# A nanobody against a DUF2283 domain-containing protein

The target was a protein containing DUF2283, a domain of unknown function, and the sequence used may cover only one domain of it.

Target sequence: MFIIRDVDYDDSYLVVDLALTGIEFKFVDGPEEDDELTVILNNKQLQRVVDVLEGRTTKSIGNYIPLPQISEREELDVCNLRSFEQHMLTLERAALGITFTPADKDLLVSFINHYLGR

Starting nanobody, numbered sequentially rather than by an antibody scheme: QVQLVESGGSLVQPGGSLRLSCAASGRTRHLRYMGWFRQAPGKEREFVAAIRARDGSTNYADSAKGRFTLSRDNTKNTVYLQMNSLKPDDTAVYYCAASASYRSLESPEDYNYWGQGTQVTVSS

Predicted structure:
Amino acid sequence: MFIIRDVDYDDSYLVVDLALTGIEFKFVDGPEEDDELTVILNNKQLQRVVDVLEGRTTKSIGNYIPLPQISEREELDVCNLRSFEQHMLTLERAALGITFTPADKDLLVSFINHYLGR
Amino acid sequence: QVQLVESGGSLVQPGGSLRLSCAASGRTRHLRYMGWFRQAPGKEREFVAAIRARDGSTNYADSAKGRFTLSRDNTKNTVYLQMNSLKPDDTAVYYCAASASYRSLESPEDYNYWGQGTQVTVSS
């Protein structure tokens, strides 16, 4: 388990932890605990997150991962903002997200790859 | 999730001016785009103007350029559309819209959150 803090908001953060199957992502906008949402990503979804964050997709922005386990309309938007040296994960419909540094991106990618056996 | 409340719609004479406001509340920290669309009777909803949250840069539809100015307050949760030199063709319901993703800036289907709309009528 580890925590990624938002670069813009002291009390916005992502909790990343192992689930029974997959990795649990808990998005939190503080200070109230009720402003949160948890999603468990499966191996296919996790591989897509890594591929985007590592720049293996044709676009740095506009990479969406459907999250039907949340709702038919929920998608995870995964972005690389090169001119700001930042990365983003956003739950499009929930309007919860995290903006983070390349160092936190490297930790996240390493955690996911270790889980995936890569 | 996100609530958007428009205000400022009114009846004005041709050549007049109006300022529309849209206040966003709720989960506003991760909004990427905020903007305005309009829909005249019998027409499809069309793009007017939008602002990017990260850097404040703006885009305008051709019909709005030079007449309309989009701005935001210091909290970045309220956007304003200053409309000058209004014409009868500007008569429409104006909708505030917002998106928490980097989809298309000008496509209404790519915006997740919408206000109820505010009527602008330009008539003598």
């Amino acid at each position: 388990m580890f925590i990624i803090r938002d670069v813009d908001y002291d009390d916005s953060y992502l909790v990343v932890d192992l689930a029974l199957t997959g990795i649990e992502f808990k998005f939190v906008d503080g200070p109230e605990e009720d402003d949160e949402l948890t999603v468990i990503l499966n191996n296919k979804q996790l591989q897509r997150v890594v591929d985007v964050l590592e720049g293996r997709t044709t676009k740095s922005i506009g990479n969406y991962i459907p999250l039907p386990q949340i709702s038919e309309r929920e998608e995870l938007d995964v972005c690389n903002l090169r001119s700001f040296e930042q990365h983003m994960l956003t739950l499009e419909r929930a309007a919860l997200g995290i903006t983070f540094t390349p160092a936190d991106k490297d930790l996240l990618v390493s955690f996911i790859n270790h889980y995936l056996g890569r | 999730q996100v609530q958007l409340v428009e205000s400022g719609g009114s009846l004005v004479q041709p050549g007049g001016s109006l300022r529309l406001s849209c206040a966003a509340s709720g989960r506003t920290r991760h909004l990427r785009y905020m903007g305005w669309f309009r829909q005249a009777p019998g027409k499809e909803r069309e793009f007017v103007a939008a602002i990017r949250a990260r850097d404040g840069s703006t885009n305008y539809a051709d019909s709005a350029k030079g007449r309309f100015t989009l701005s935001r307050d210091n909290t970045k949760n309220t956007v304003y559309l200053q409309m000058n030199s209004l014409k009868p063709d500007d008569t429409a319901v104006y909708y505030c819209a917002a998106s928490a993703s980097y989809r298309s800036l000008e496509s209404p289907e790519d915006y997740n959150y919408w206000g109820q709309g505010t009527q602008v009528t330009v008539s003598s």

The target's site spanned strands bearing Leu81, Met88 and Leu96, helical residues including Phe84 and Glu92, and loops rich in aspartate. Each variant was compared with the parent sequence, the best design up to that point. All structures and binding effects described here were predicted by computation, and none was measured.

## The binder's three loops

The first variant changed Tyr113 to Trp in CDR3 and outperformed the starting design in silico. Tyrosine had hydrogen-bonded to the backbone of target Arg93 and rested against Ala95. Tryptophan gave up that bond but lay against both residues, suggesting that a broader ring suited this surface. The replacement was kept.

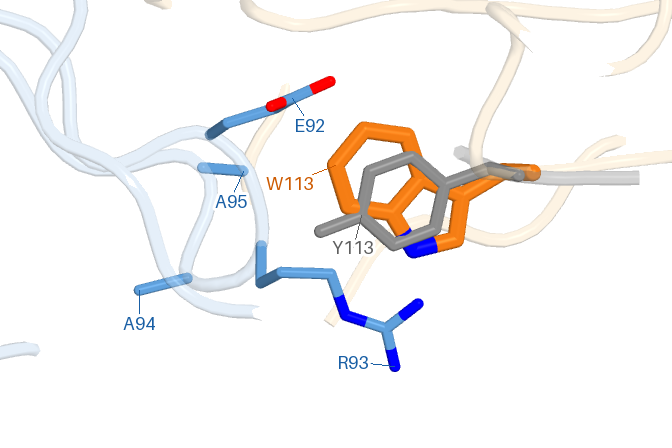
Tyr113 to Trp near target Arg93 and Ala95, with the old side chain gray, the new one orange and target residues blue. Here and below, any dashes link polar atoms that lie close in one sampled model; the discussion ignores those that don't recur across predictions.

With Arg27 to Asn in CDR1, the modelled interface deteriorated. Arginine had formed a salt bridge with target Asp35, bonded to the Ala94 backbone and lain along Ala95 and Leu96. The shorter, neutral asparagine bonded to Asp29 and Asp35 and touched Glu33, but no longer reached those nonpolar residues.

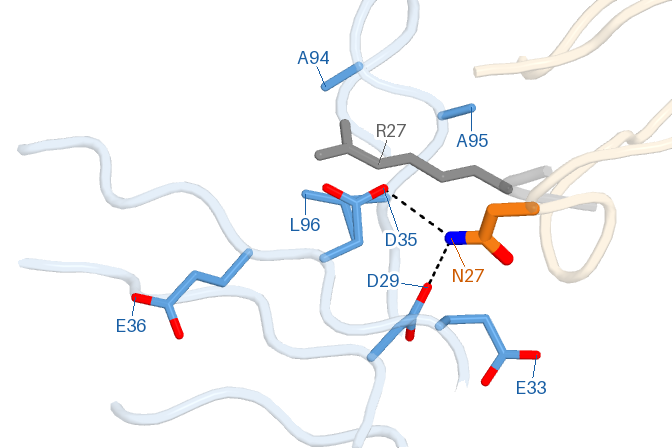
Arg27 to Asn, with target Asp29, Asp35, Ala95 and Leu96.

Arg54 to Lys in CDR2, together with Asn112 to Thr in CDR3, improved the modelled interface. Lysine abandoned arginine's bonds to target Asp8 and Thr99, kept Phe84, and gained Leu81, Met88 and a hydrogen bond to Gln86. Position 112 shifted its packing from target Glu92 to Arg93. Either replacement might have helped, and both entered the parent sequence.

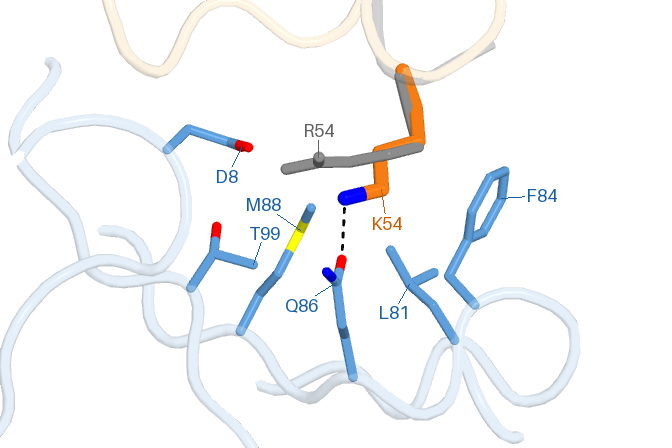
Arg54 to Lys, with target Asp8, Leu81, Phe84 and Gln86.

A variant carrying Arg27 to Trp underperformed badly in silico. It had no reliable docked arrangement, so its contacts could not be read. A rigid, neutral ring could not have reproduced arginine's salt bridge with target Asp35, which may have mattered.

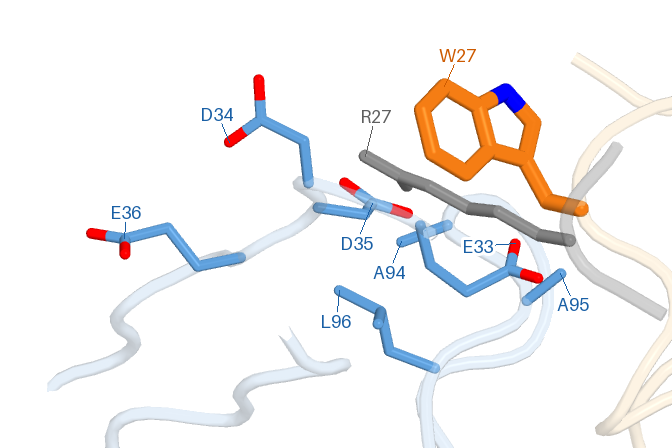
Arg27 to Trp, with target Asp35, Ala94, Ala95 and Leu96.

## CDR1 and CDR3 across the strands

Arg29 to Gln, Ser101 to Thr and Tyr102 to Asn came together, and the modelled interface deteriorated sharply. The complex could not be placed with confidence. The variant removed the charge that had paired with target Asp11 and the ring that had covered Ile61, Cys79, Leu81 and Met88, while adding a branch beside Glu92. These effects could not be separated.

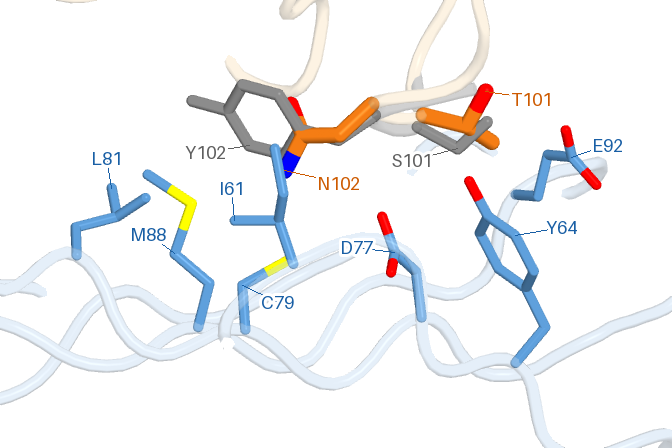
Tyr102 to Asn and Ser101 to Thr, laid onto the earlier design's pose near target Asp77, Leu81, Met88 and Glu92.

Combining His30 to Arg, Arg32 to Lys and Tyr33 to Ile in CDR1 gave a variant that outperformed the parent sequence in silico. Arg30 kept histidine's contacts with target Leu96 and Gly97, and added salt bridges to Asp6 and Asp29 and a hydrogen bond to Thr99. A long cation plausibly suited this acidic patch. Lys32 stayed against target Met88 but lost the bond to Thr90, while position 33 had no lasting contact in either form. Binder Ser99 and Ala100 also gained bonds to target Glu92. The trio was carried forward, with credit unassigned.

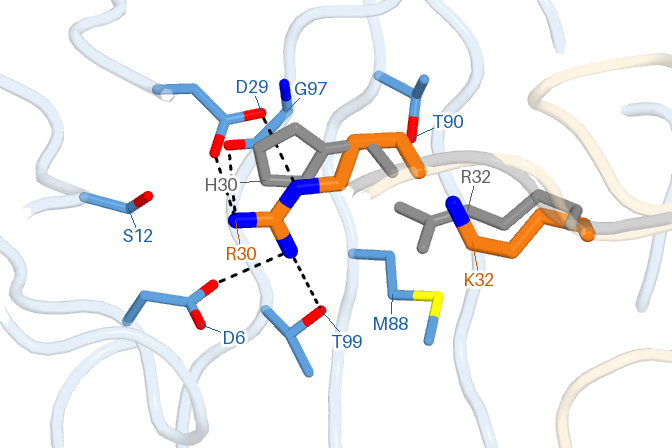
His30 to Arg and Arg32 to Lys, with target Asp6, Asp29, Met88 and Gly97.

The variant with Lys32 to Phe, Ser99 to Phe and Tyr102 to Arg underperformed in silico. Phe32 still met target Met88, but Phe99 only grazed Glu92, where serine had made a hydrogen bond. Arg102 traded Met88 for Cys79 and brought a charge against Leu81. The lost bond or that charge on a greasy surface could have been costly.

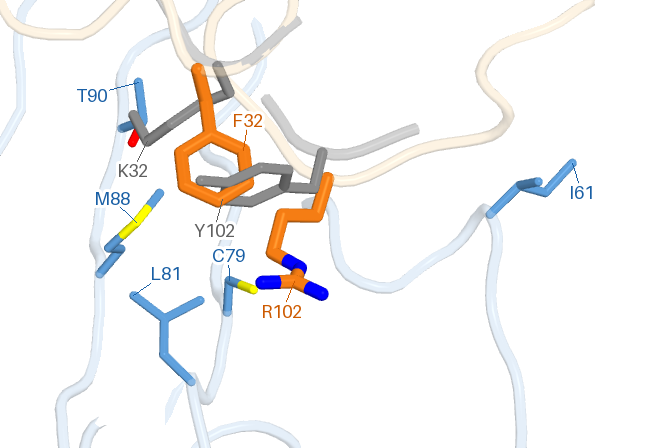
Tyr102 to Arg and Lys32 to Phe, with target Cys79, Leu81 and Met88.

Under Arg27 to Lys and Ser101 to Arg, the modelled interface deteriorated. Lys27 paired with target Asp34 and Asp35 but left Ala94, Ala95 and Leu96. Arg101 reached target Glu75, while serine's hydrogen bonds to Glu92 disappeared, as did those from binder Ser99 and Ala100. New salt bridges apparently did not repay these losses.

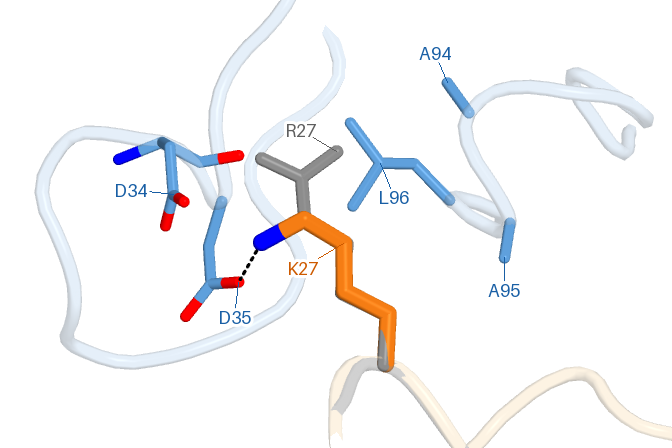
Arg27 to Lys, with target Asp34, Asp35, Ala95 and Leu96.

Next came Lys32 to Arg, Ala100 to Ser and Arg103 to Asn, which together underperformed in silico. Arg32 recovered the bond to target Thr90, and Ser100 bonded to the Glu92 backbone. Asn103, however, settled on target Tyr64 in place of arginine's salt bridges to Glu75 and Glu92. Losing a cation between two carboxylates was one plausible cause.

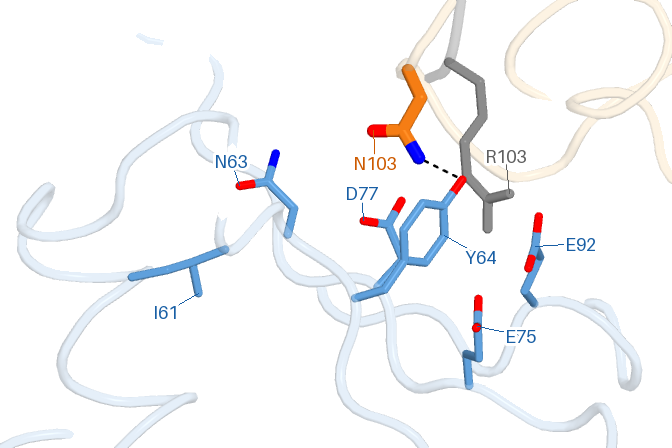
Arg103 to Asn, with target Tyr64, Glu75 and Glu92.

## The acidic loops and the Glu92 helix

On its own, Arg30 to Lys made the modelled interface deteriorate greatly. Lysine kept the salt bridge to target Asp6 and the bond to the Gly97 backbone, and gained Ser12 and Ala95. It lost the Asp29 salt bridge, the Thr99 bond and the Leu96 packing. Charge alone seemed insufficient, perhaps because arginine's flat guanidinium can engage more partners at once.

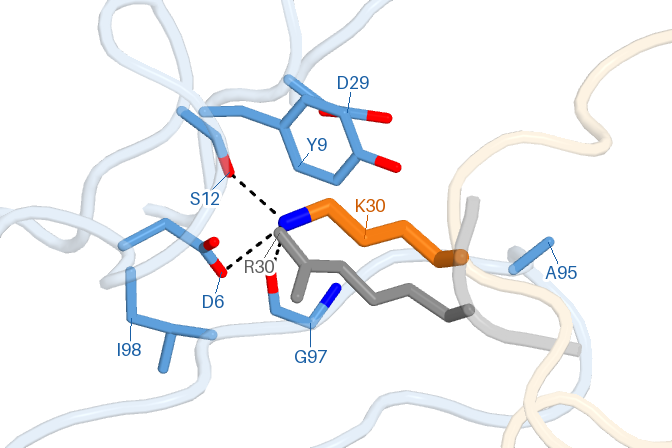
Arg30 to Lys, with target Asp6, Ser12, Asp29 and Gly97.

Ala100 to Tyr underperformed by a wide margin in silico. The backbone bond to target Glu92 survived, and the ring added packing against Thr90, Glu92 and Ala95. Yet binder Ser99 lost its bond to Glu92, and binder Lys32 left Met88. The extra bulk probably displaced its neighbours.

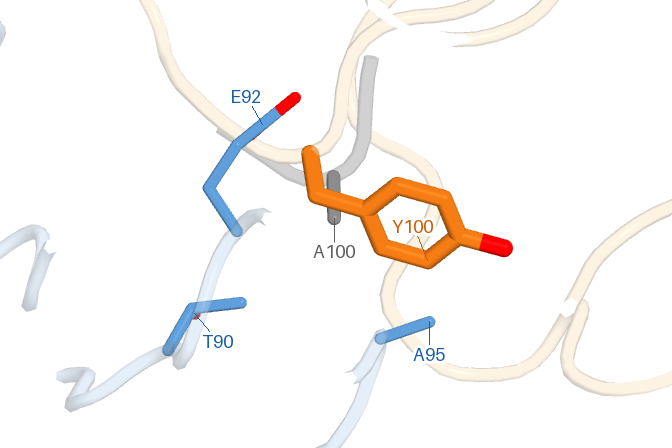
Ala100 to Tyr, with target Thr90, Glu92 and Ala95.

When Arg29 to His was paired with Trp113 to Val, the modelled interface deteriorated severely, and no trustworthy complex emerged. Histidine, shorter and mostly neutral, was an unlikely substitute for arginine against target Tyr9, Asp11 and Ser12. Valine offered far less surface than tryptophan for target Glu92, Arg93 and Ala95. Either could have been responsible.

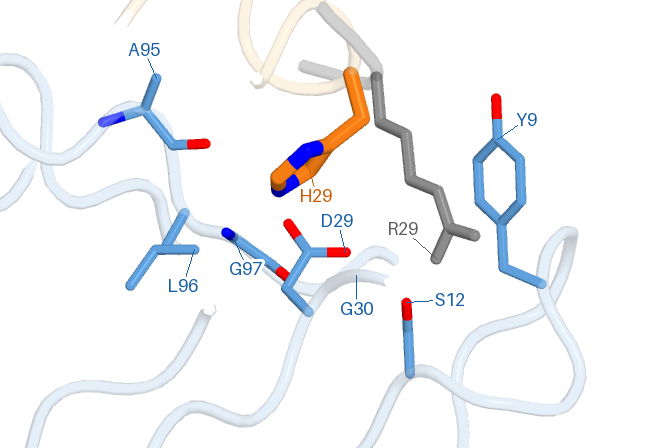
Arg29 to His, laid onto the earlier design's pose near target Tyr9, Ser12 and Asp29.

The single replacement Ser99 to Gly underperformed in silico. Without the hydroxyl, the bond to target Glu92 vanished, along with bonds to that glutamate from binder Thr112 and the backbones of Ala100 and Ser101. Serine may have organised this network, which a more flexible glycine could not hold.

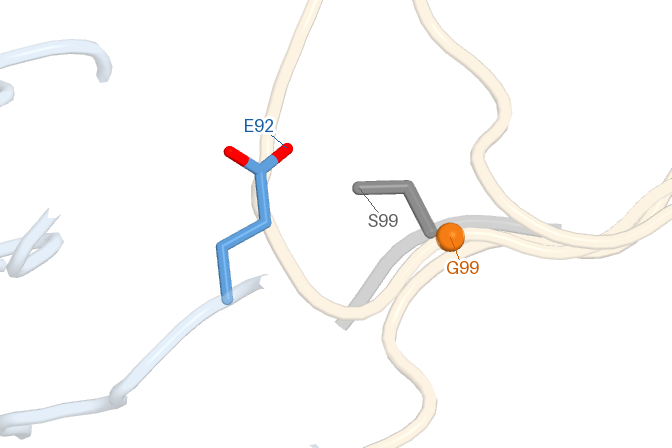
Ser99 to Gly, with target Glu92.

## Around Gly97, Asp11 and Glu75

Arg30 to Tyr, Ala100 to Met and Arg103 to His jointly underperformed by a large margin in silico. Tyr30 bonded to target Asp6, Ser12 and the Gly97 backbone but formed no salt bridges. Met100 packed against target Thr90, Glu92 and Ala95 while losing the backbone bond to Glu92. His103 lay on Tyr64, leaving Glu75 and Glu92. Lost charges and added bulk may both have contributed.

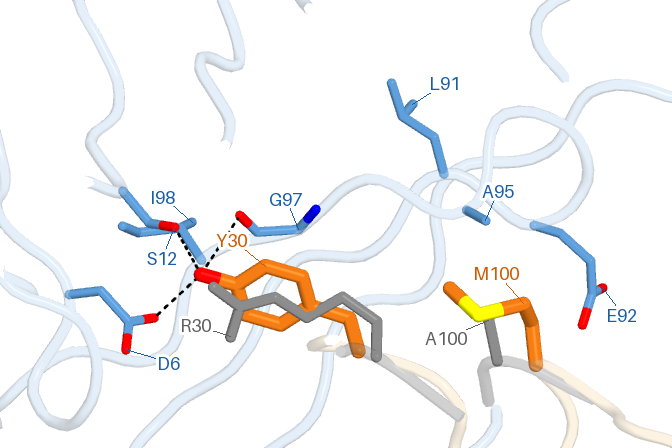
Arg30 to Tyr and Ala100 to Met, with target Asp6, Glu92, Ala95 and Gly97.

The modelled interface deteriorated markedly with Arg29 to Lys, Ser101 to Asn and Thr112 to Ser. Lys29 retained target Tyr9, Asp11 and Ser12 and even added a salt bridge to Asp29. Asn101 and Ser112 still bonded to target Glu92, but the former lost Asp77 and its backbone bond, and the latter its packing on Glu92 and Arg93. These modest changes did not readily explain so large a drop.

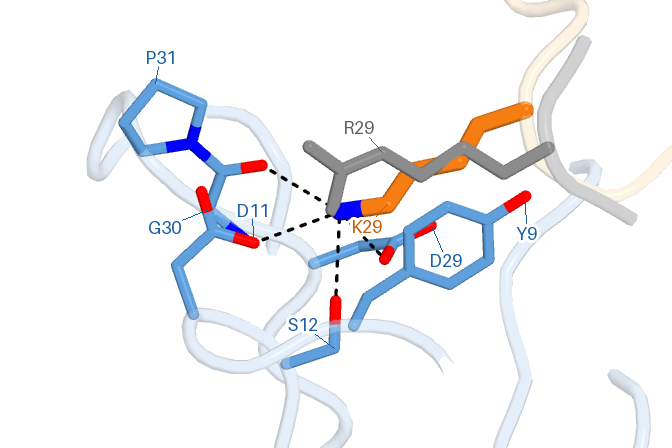
Arg29 to Lys, with target Tyr9, Asp11, Ser12 and Asp29.

With Arg30 to Trp alone, the variant heavily underperformed in silico. The ring spread over target Asp6 and the stretch from Ala95 to Ile98, but made none of arginine's salt bridges or hydrogen bonds. As with lysine and tyrosine, the pairing with Asp29 and Thr99 was missing, suggesting that packing could not replace it.

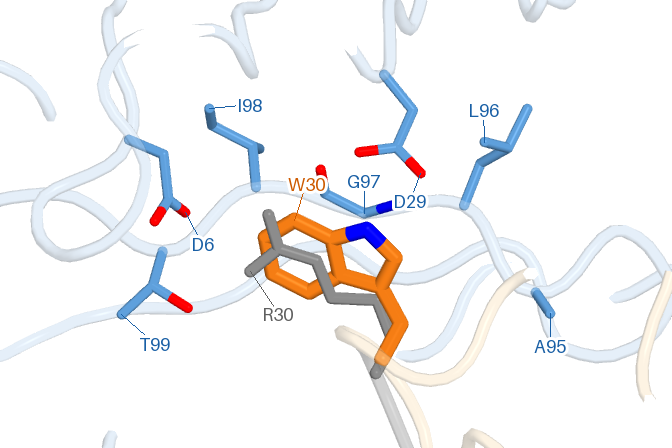
Arg30 to Trp, with target Asp6, Asp29, Gly97 and Thr99.

Ala100 to Tyr with Arg103 to His made the modelled interface deteriorate steeply. Tyr100 touched target Thr90 and Ala95 but lost the backbone bond to Glu92, while His103 exchanged arginine's salt bridges for contact with Tyr64. Since Tyr100 had already been very costly alone, the histidine's share remained uncertain.

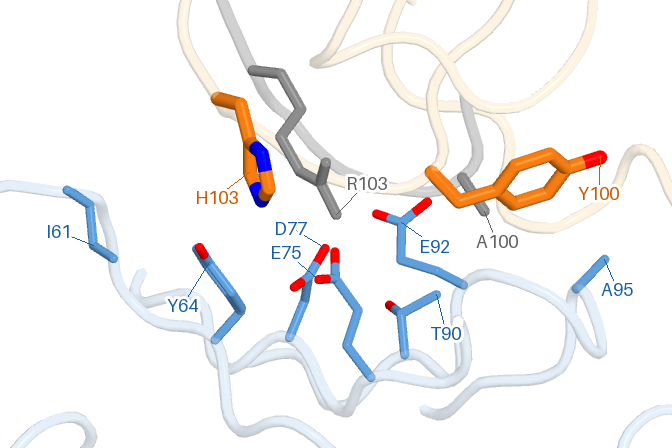
Arg103 to His and Ala100 to Tyr, with target Tyr64, Glu75, Thr90 and Glu92.

## What the target asked of a binder

The best design carried Arg30, Lys32, Ile33, Lys54, Thr112 and Trp113 as its replacements. It far outperformed the starting nanobody in silico, with a confidently predicted interface.

Final sequence: QVQLVESGGSLVQPGGSLRLSCAASGRTRRLKIMGWFRQAPGKEREFVAAIRAKDGSTNYADSAKGRFTLSRDNTKNTVYLQMNSLKPDDTAVYYCAASASYRSLESPEDYTWWGQGTQVTVSS

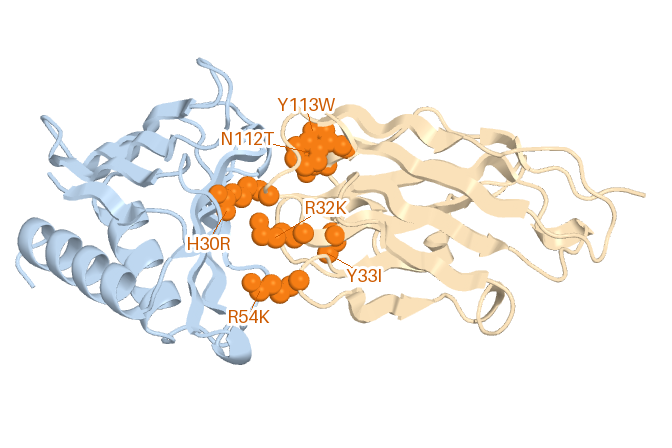
The final complex, with the target pale blue, the binder pale orange and side chains differing from the start as orange spheres.

The predictions favored arginines in CDR1 facing the target's acidic loops. Binder Arg30 was the clearest case, linking Asp6 and Asp29 to Gly97 and Thr99, while Arg27 joined Asp35 to the Ala95 and Leu96 surface. Arg29, facing target Asp11, was only ever changed alongside other residues.

Around target Glu92, they favored small residues at binder positions 99 to 101, particularly the Ser99 hydroxyl and compact Ala100, with Thr112 nearby and Trp113 covering Arg93 and Ala95. Binder Arg103 bridged target Glu75 and Glu92, and Tyr102, Lys32 and Lys54 covered the nonpolar patch of Leu81, Phe84 and Met88, though none of these was tested alone.

The predictions argued against aromatic rings at binder positions 27, 30 and 100, against treating lysine as equivalent to arginine at position 30, and against gaining contacts at the expense of the hydrogen bonds around target Glu92.